# A minibinder interface on a salmonid PARP catalytic domain

This site asks a binder to grip a surface made largely of loops, where exposed backbone groups and charges of both signs lie among aromatic and aliphatic side chains. Covering the nonpolar parts is useful only if the polar groups buried with them find partners. The target is a PARP catalytic domain-containing protein from Salmoninae.

Target sequence: MDNFLDTGEHPEDQRTYVMFHGTSIEAAEMIKKNGFTPSRADISMLGAGVYVTRDIQKACNYPPGVSKSKRRVLKVRVDVGKVKIIDKQDHPMQKTWHTEHGYDTAWVPPGVNMVESNRQENCVYDPTRIKVMEVMKVNKKTM

Starting binder sequence: MEEEFKVKDQKDLVEFLKERGYDEILLEAFKYSSNPDNMNYIAKKYGMRLIFYDDYIILYIPR

Modelled complex:
Amino acid sequence: MDNFLDTGEHPEDQRTYVMFHGTSIEAAEMIKKNGFTPSRADISMLGAGVYVTRDIQKACNYPPGVSKSKRRVLKVRVDVGKVKIIDKQDHPMQKTWHTEHGYDTAWVPPGVNMVESNRQENCVYDPTRIKVMEVMKVNKKTM
Amino acid sequence: MEEEFKVKDQKDLVEFLKERGYDEILLEAFKYSSNPDNMNYIAKKYGMRLIFYDDYIILYIPR
């Protein structure tokens, strides 16, 4: 069952949630056609995975340096699997939550001062857990 | 003391850092990351700061 949660609410294991991914027009076309490509594991904050958020306002700000008319927000359905909370920098599982501990999604809660935006973040290890529902335009008023 | 640089977008950021001799790991991470929080995380590991605006990016590098 698909669920909408307030961005600060703890997701439940084995649930499906609506989330968002901000990107460029060109990348949105590629993702819709070919699926997501995970980020690089070696230097990304939560390691390898696809970074998505329940916070549409956060997604509307991606990618940086690209005008809003050239941005797209992918509305996605995410099967979160087993979720790990990562609530501080240097958390013991910050990059090992999947590879050593078997979690499927890492969740950074909003308001814990881990990230500059203080907005929630999800890293989903397996891109096949993510299905694109819709490609949305970013309007100046939706910031 | 930090030096301030202005670049137009993510592509220009990557090109600027490449000309200054930053390693390929950083360049690829910035090339393929659309997430400002992740980019800021990475930037801090390299001793720099990024501020994102709608039409440009400000980069601070220590001297």

All structures and binding effects here are computed, not measured, and may be mistaken. Each variant is made from, and compared with, the best design so far, called the baseline. Mutations always refer to the binder.

## Helix 3 and the loop before it

Asp37Ser shortens and neutralizes a helix 3 side chain whose contacts are unknown, since the starting design cannot be placed reliably on the target. Computed binding goes down. The variant's placement is also uncertain, leaving no structural explanation, and Asp37 stays.

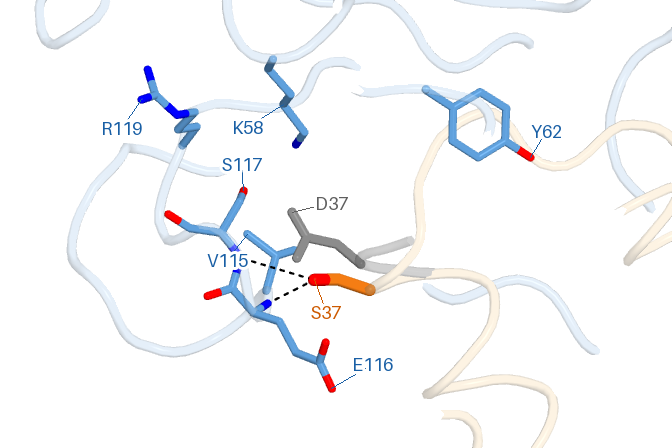
Asp37Ser, with the old side chain in gray, the new one in orange, and target residues including Lys58 and Ser117 in blue. These views use one predicted model apiece and draw its polar contacts as dashes; the text goes by what most predictions agree on, which may be fewer bonds.

Asn35Ser and Pro36Asn alter the junction of the loop and helix 3, again with no dependable contacts beforehand. The pair gives a better predicted binder and becomes the baseline. The binder now docks, with Ser35 grazing target Lys58, Tyr62 and Glu121, and Asn36 near target Asn61, Tyr62 and Pro64. Removing proline may relax the backbone, but neither mutation can be credited alone.

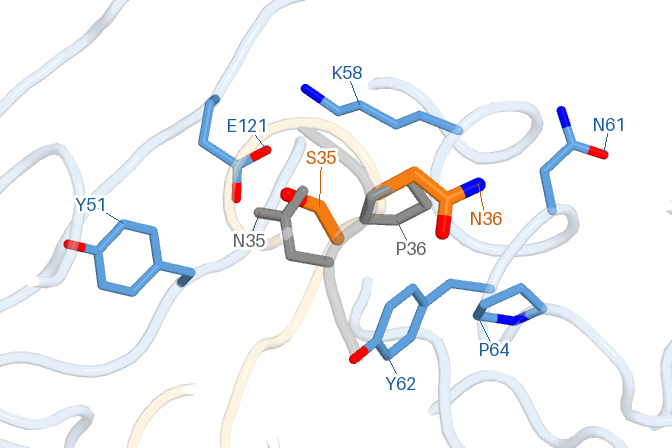
Asn35Ser and Pro36Asn with target Lys58, Asn61, Tyr62 and Glu121.

Asp37Ala removes a carboxylate from a residue that now forms a salt bridge with target Lys58, hydrogen-bonds to Ser117 and rests against Val115. Computed binding drops sharply. No reliable pose remains, suggesting that this polar network anchors the binder.

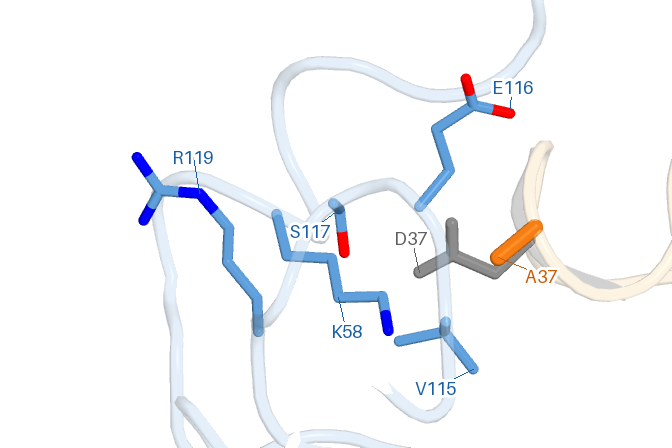
Asp37Ala overlaid on the baseline pose, with target Lys58, Val115 and Ser117.

## Helix 2 and the N-terminal loop

Ala29Gln enlarges a helix 2 residue that sits against target Ile43. The result is a far poorer predicted binder with no settled placement, probably because glutamine needs more room than the spot offers.

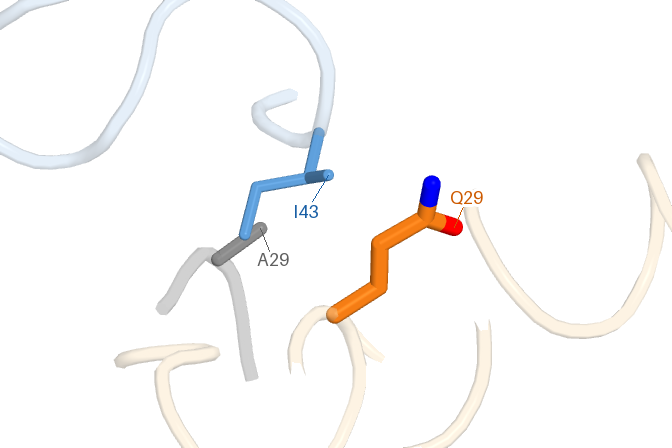
Ala29Gln beside target Ile43.

Lys8Trp replaces a loop residue that hydrogen-bonds to the backbone of target Gly65. Computed binding is about level, and Lys8 stays. Tryptophan only brushes Gly65, so the hydrogen bond appears dispensable.

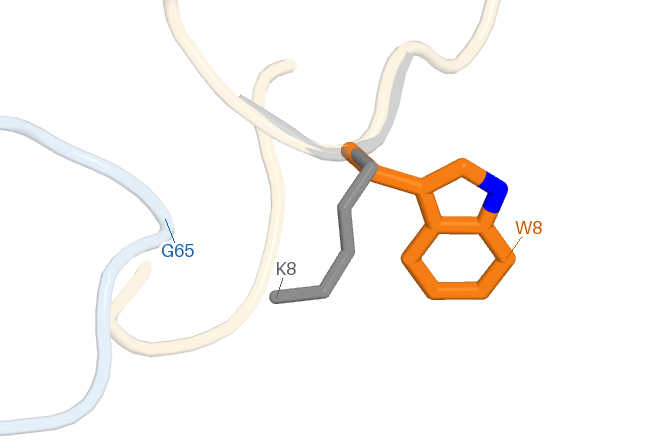
Lys8Trp beside target Gly65.

## The central loop and the loop after strand 2

Ser35Asp adds a charge to the central loop, between helices 2 and 3, where serine lightly contacts target Lys58, Tyr62 and Glu121. Computed binding falls, and the pose becomes uncertain. Repulsion from Glu121 may outweigh any attraction to Lys58.

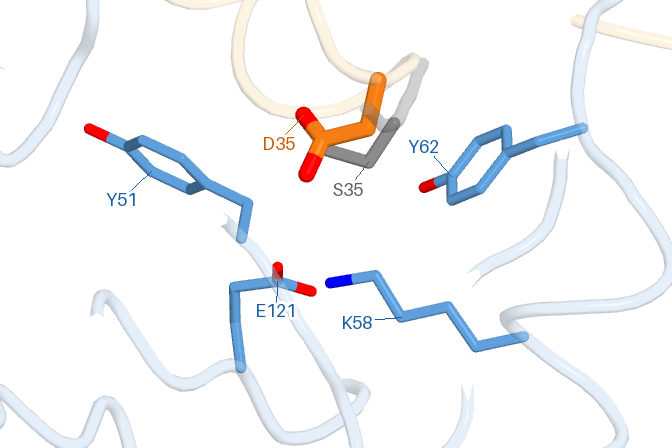
Ser35Asp with target Tyr51, Lys58, Tyr62 and Glu121.

Ser34Gln lengthens a residue that leans on target Tyr51 and hydrogen-bonds to its backbone. Computed binding goes up, and the mutation is kept. Glutamine retains those contacts, reaches target His21 and the Thr37 backbone, and bonds through its own backbone to Tyr62. Binder Ser35 gains a hydrogen bond to target Glu121 and binder Asn38 meets target Tyr51, although binder Tyr46 leaves target Ile43. The longer reach probably seats the loop more fully.

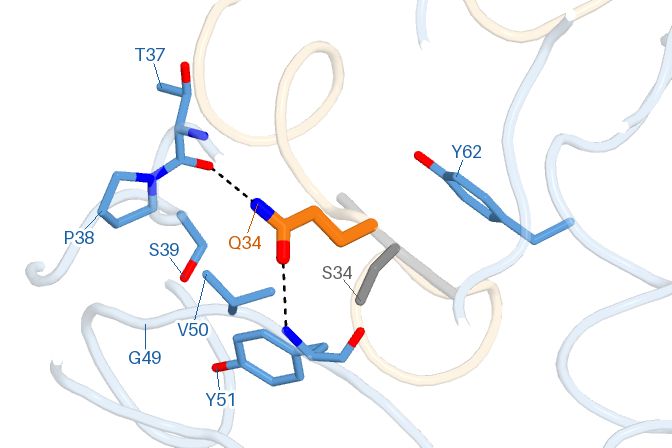
Ser34Gln with target Thr37, Tyr51 and Tyr62.

Tyr53Thr removes a ring just after strand 2, where contact with target Gly65 is marginal. Predicted binding hardly moves, so the baseline stands. Threonine skims Gly65 too, suggesting that the ring adds little.

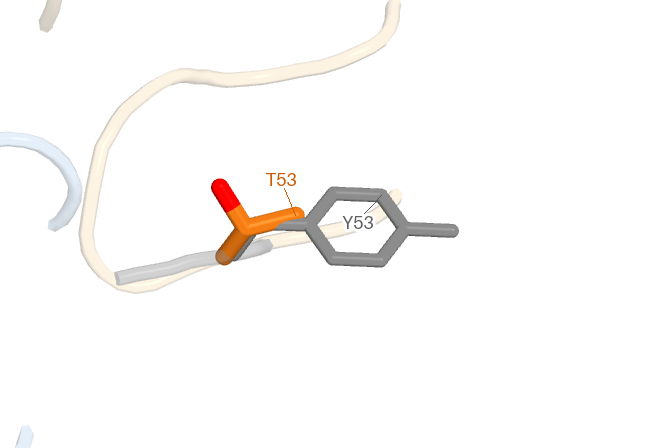
Tyr53Thr, with no target residue near enough to draw.

## The helical face and the strand edge

Asn38Lys comes together with Phe52Leu. In helix 3, Asn38 contacts target Ser44 and Tyr51 and hydrogen-bonds to the Met45 backbone; in strand 2, Phe52 covers target Pro64. Computed binding goes far down, and the binder no longer docks convincingly. A long cation may fit poorly in the asparagine's niche, but this variant cannot separate the two mutations.

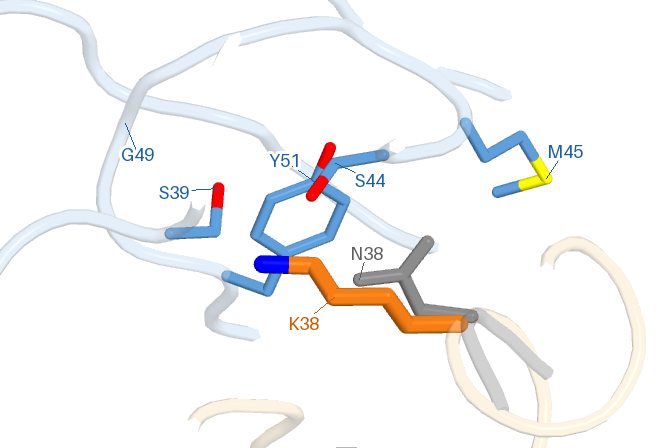
Asn38Lys overlaid on the baseline pose, with target Ser44, Met45 and Tyr51.

Ala29Gly deletes the helix 2 methyl group that meets target Ile43. This is a much poorer predicted binder, without a dependable pose, and the baseline keeps alanine. Lost packing or glycine's flexibility could be responsible in this particular sequence.

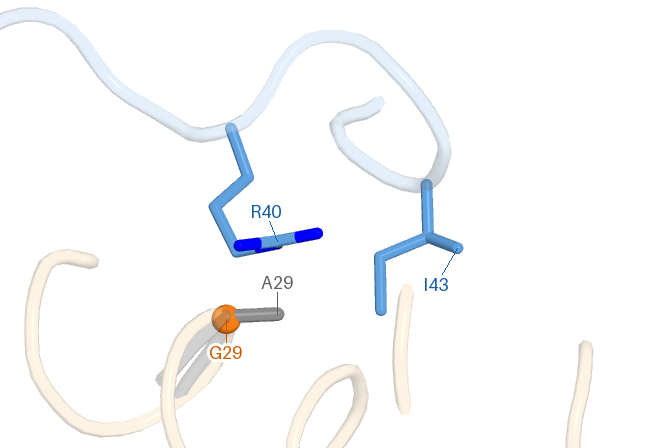
Ala29Gly overlaid on the baseline pose, with target Arg40 and Ile43.

Asp54His changes a loop residue on the fringe of target Gly65, Val66 and Arg71. Computed binding is essentially unchanged, and Asp54 remains. Histidine makes the same faint contacts, which may explain the tolerance. Binder Asp37 gains a hydrogen bond to the target Glu116 backbone, with no evident benefit.

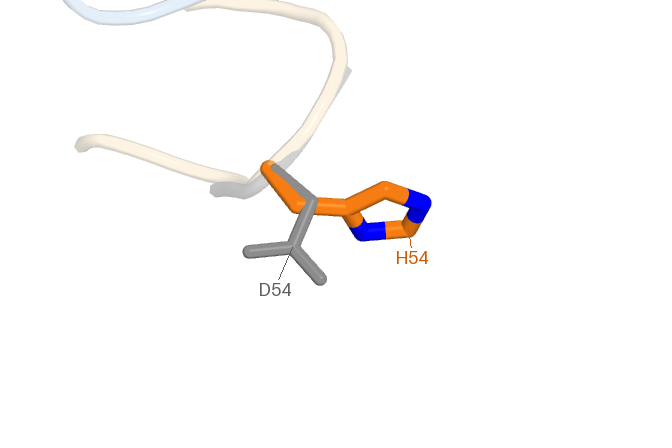
Asp54His, with no target residue within drawing range.

## Around target Tyr51 and Tyr62

Ser35Met gives up the hydroxyl that bonds to target Glu121. The variant is a comparable predicted binder and is not adopted. Methionine lies against target Tyr51, Val52, Thr53, Lys58 and Glu121, so added packing seems to offset the lost bond.

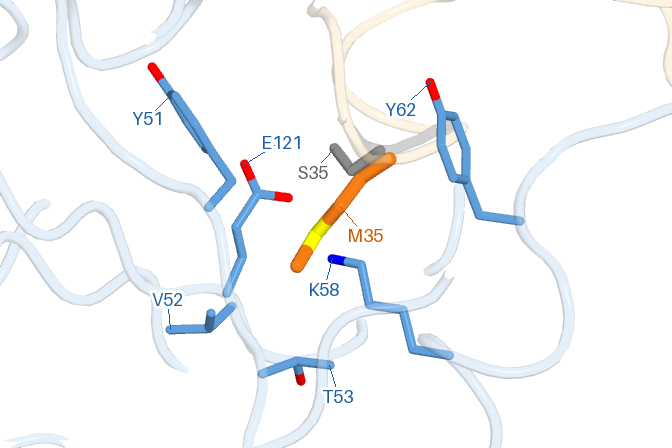
Ser35Met with target Tyr51, Val52, Thr53, Lys58 and Glu121.

Gln10Tyr replaces a helix 1 amide that hydrogen-bonds to target Tyr62. Computed binding goes down. The new ring only grazes target Pro64, apparently too little return for the missing bond.

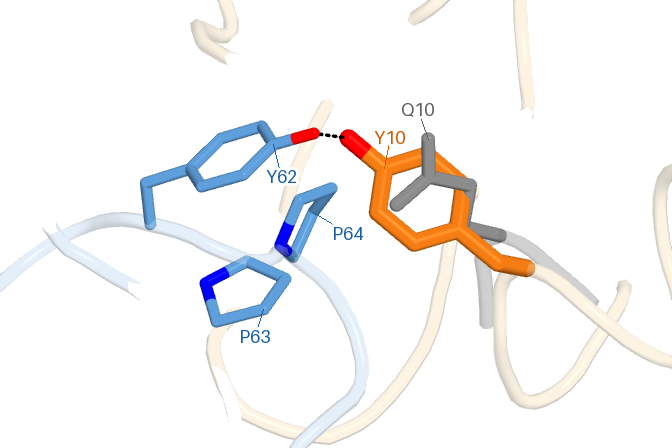
Gln10Tyr with target Tyr62, Pro63 and Pro64.

Ser33Ala removes a central-loop hydroxyl that also bonds to target Tyr62. Computed binding rises, making this the baseline. Alanine has only light contact with target Tyr51 and Tyr62, so the contacts do not explain the gain; a change in the loop's preferred shape is one possibility.

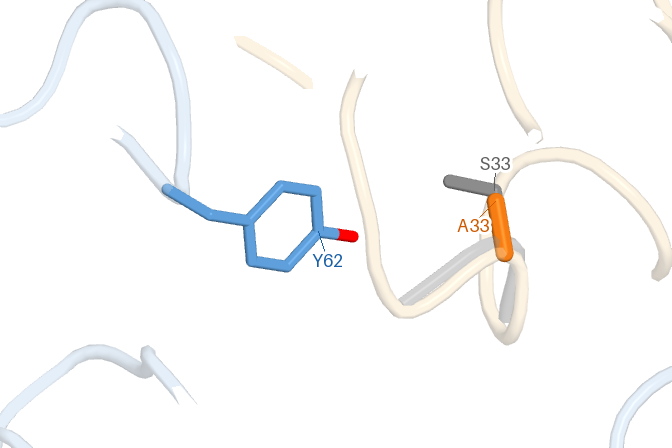
Ser33Ala beside target Tyr62.

## Helix 2 and the adjoining loop

Ala29Gly is made on this baseline, where alanine rests against target Arg40 and Ile43. This time it yields a better predicted binder and is carried forward. Glycine scarcely reaches either residue, so new contacts are an unlikely cause. Only Ser33Ala distinguishes the two backgrounds, suggesting that the positions are coupled or that the prediction is sensitive here.

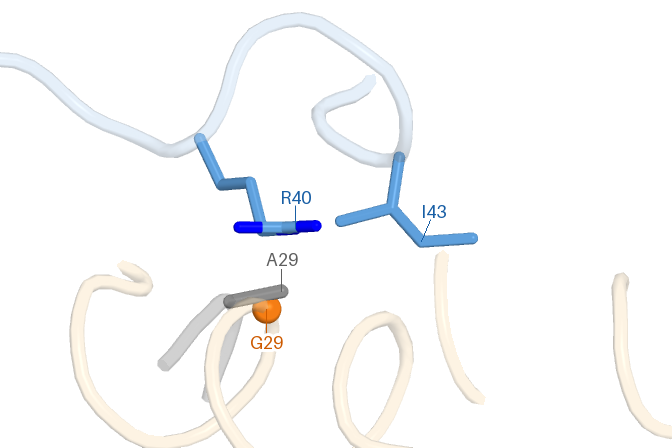
Ala29Gly with target Arg40 and Ile43.

Gln34Met swaps out an amide that contacts target His21 and Tyr51 and bonds to the Thr37 and Tyr51 backbones. Computed binding holds steady, and Gln34 stays. Methionine loses those bonds but keeps the packing and adds target Pro38 and Val50. Filling this space may matter more than polarity does.

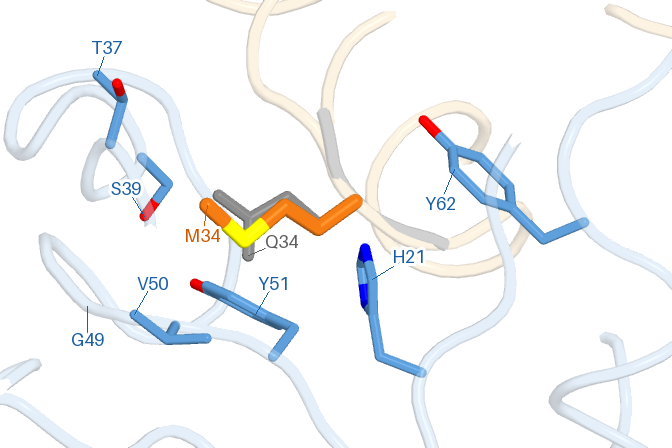
Gln34Met with target His21, Thr37, Val50 and Tyr51.

## Strand 2

Phe52Leu and Tyr53Thr shrink adjacent aromatics: Phe52 lies on target Pro64, and Tyr53 now shares a backbone hydrogen bond with target Gly65. Computed binding goes up, and both are kept. Both contacts persist while binder Met39 leaves target Pro64, which offers no clear reason for the gain. Leucine's acceptance here points toward Asn38Lys as the problem in the earlier pair, though the backgrounds differ.

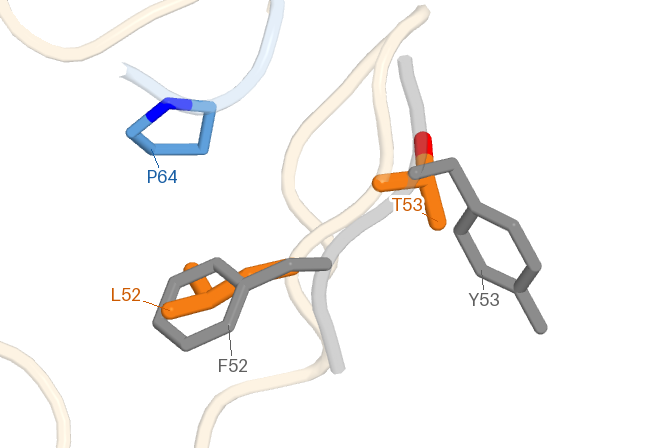
Phe52Leu and Tyr53Thr with target Pro64.

## The central loop and helix 3

Gln34Glu is combined with Tyr41Gly. Gln34 engages target His21, Thr37, Tyr51 and Tyr62, while Tyr41 spans target Ser44, Met45, Gln89 and Lys95. The variant is a far poorer predicted binder and cannot be placed with confidence. Glutamate cannot donate the amide's hydrogen bonds, and glycine removes a broad packing surface; either or both could be responsible.

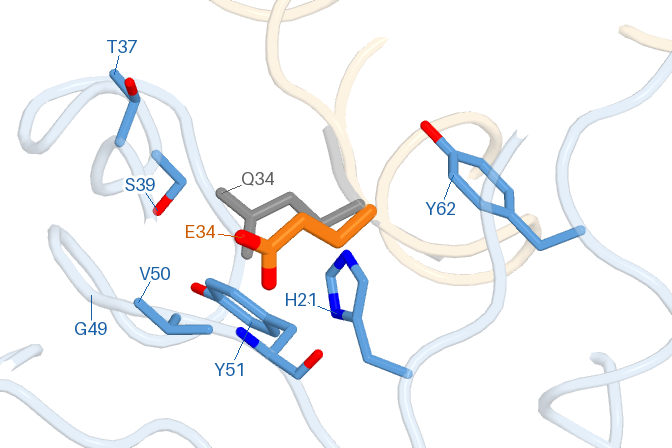
Gln34Glu overlaid on the baseline pose, with target His21, Thr37 and Tyr51.

Asp37Phe replaces the acid that pairs with target Lys58, contacts Val115 and hydrogen-bonds to Glu116 and Ser117, close to the like-charged Glu121. Computed binding falls steeply. Phenylalanine nestles among target Met45, Tyr51, Lys58, Val115 and Glu121. Binder Gln34, Tyr41 and Lys45 gain contacts, but Ser35 loses target Glu121 and Tyr41 loses target Gln89. Nonpolar packing apparently cannot replace the salt bridge and hydrogen bonds.

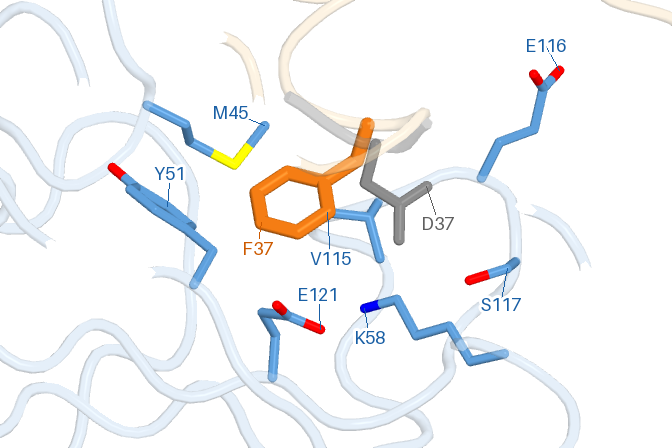
Asp37Phe with target Met45, Tyr51, Lys58, Val115 and Glu121.

## The whole interface

The best design carries Ala29Gly, Ser33Ala, Ser34Gln, Asn35Ser, Pro36Asn, Phe52Leu and Tyr53Thr. It is a far better predicted binder than the start, with a confidently modelled interface.

Final binder sequence: MEEEFKVKDQKDLVEFLKERGYDEILLEGFKYAQSNDNMNYIAKKYGMRLILTDDYIILYIPR

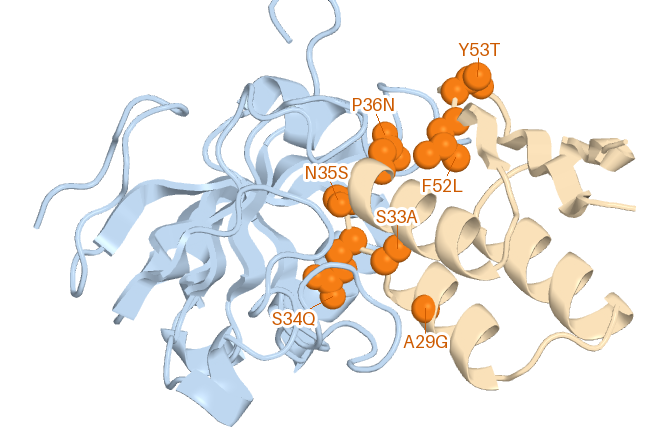
The final complex, with the target in pale blue, the binder in pale orange and side chains that differ from the start as orange spheres.

The predictions most clearly favor aspartate at binder position 37, facing target Lys58 and Ser117. Position 34 prefers a long, neutral side chain against target His21 and Tyr51, position 35 accepts serine or methionine, and position 10 favors glutamine bonded to target Tyr62. Binder Asn38 and Tyr41 seem worth keeping beside target Ser44 and Met45, though each is changed only within a pair. Near target Pro64 and Gly65, leucine at 52 and a backbone hydrogen bond from 53 suffice, while positions 8 and 54 tolerate the substitutions tried.

The predictions disfavor replacing Asp37, placing an acid at 35 beside target Glu121, or adding bulk at 29 against target Ile43. Glycine at 29 is favored only alongside alanine at 33, so that choice needs rechecking whenever the neighboring loop changes.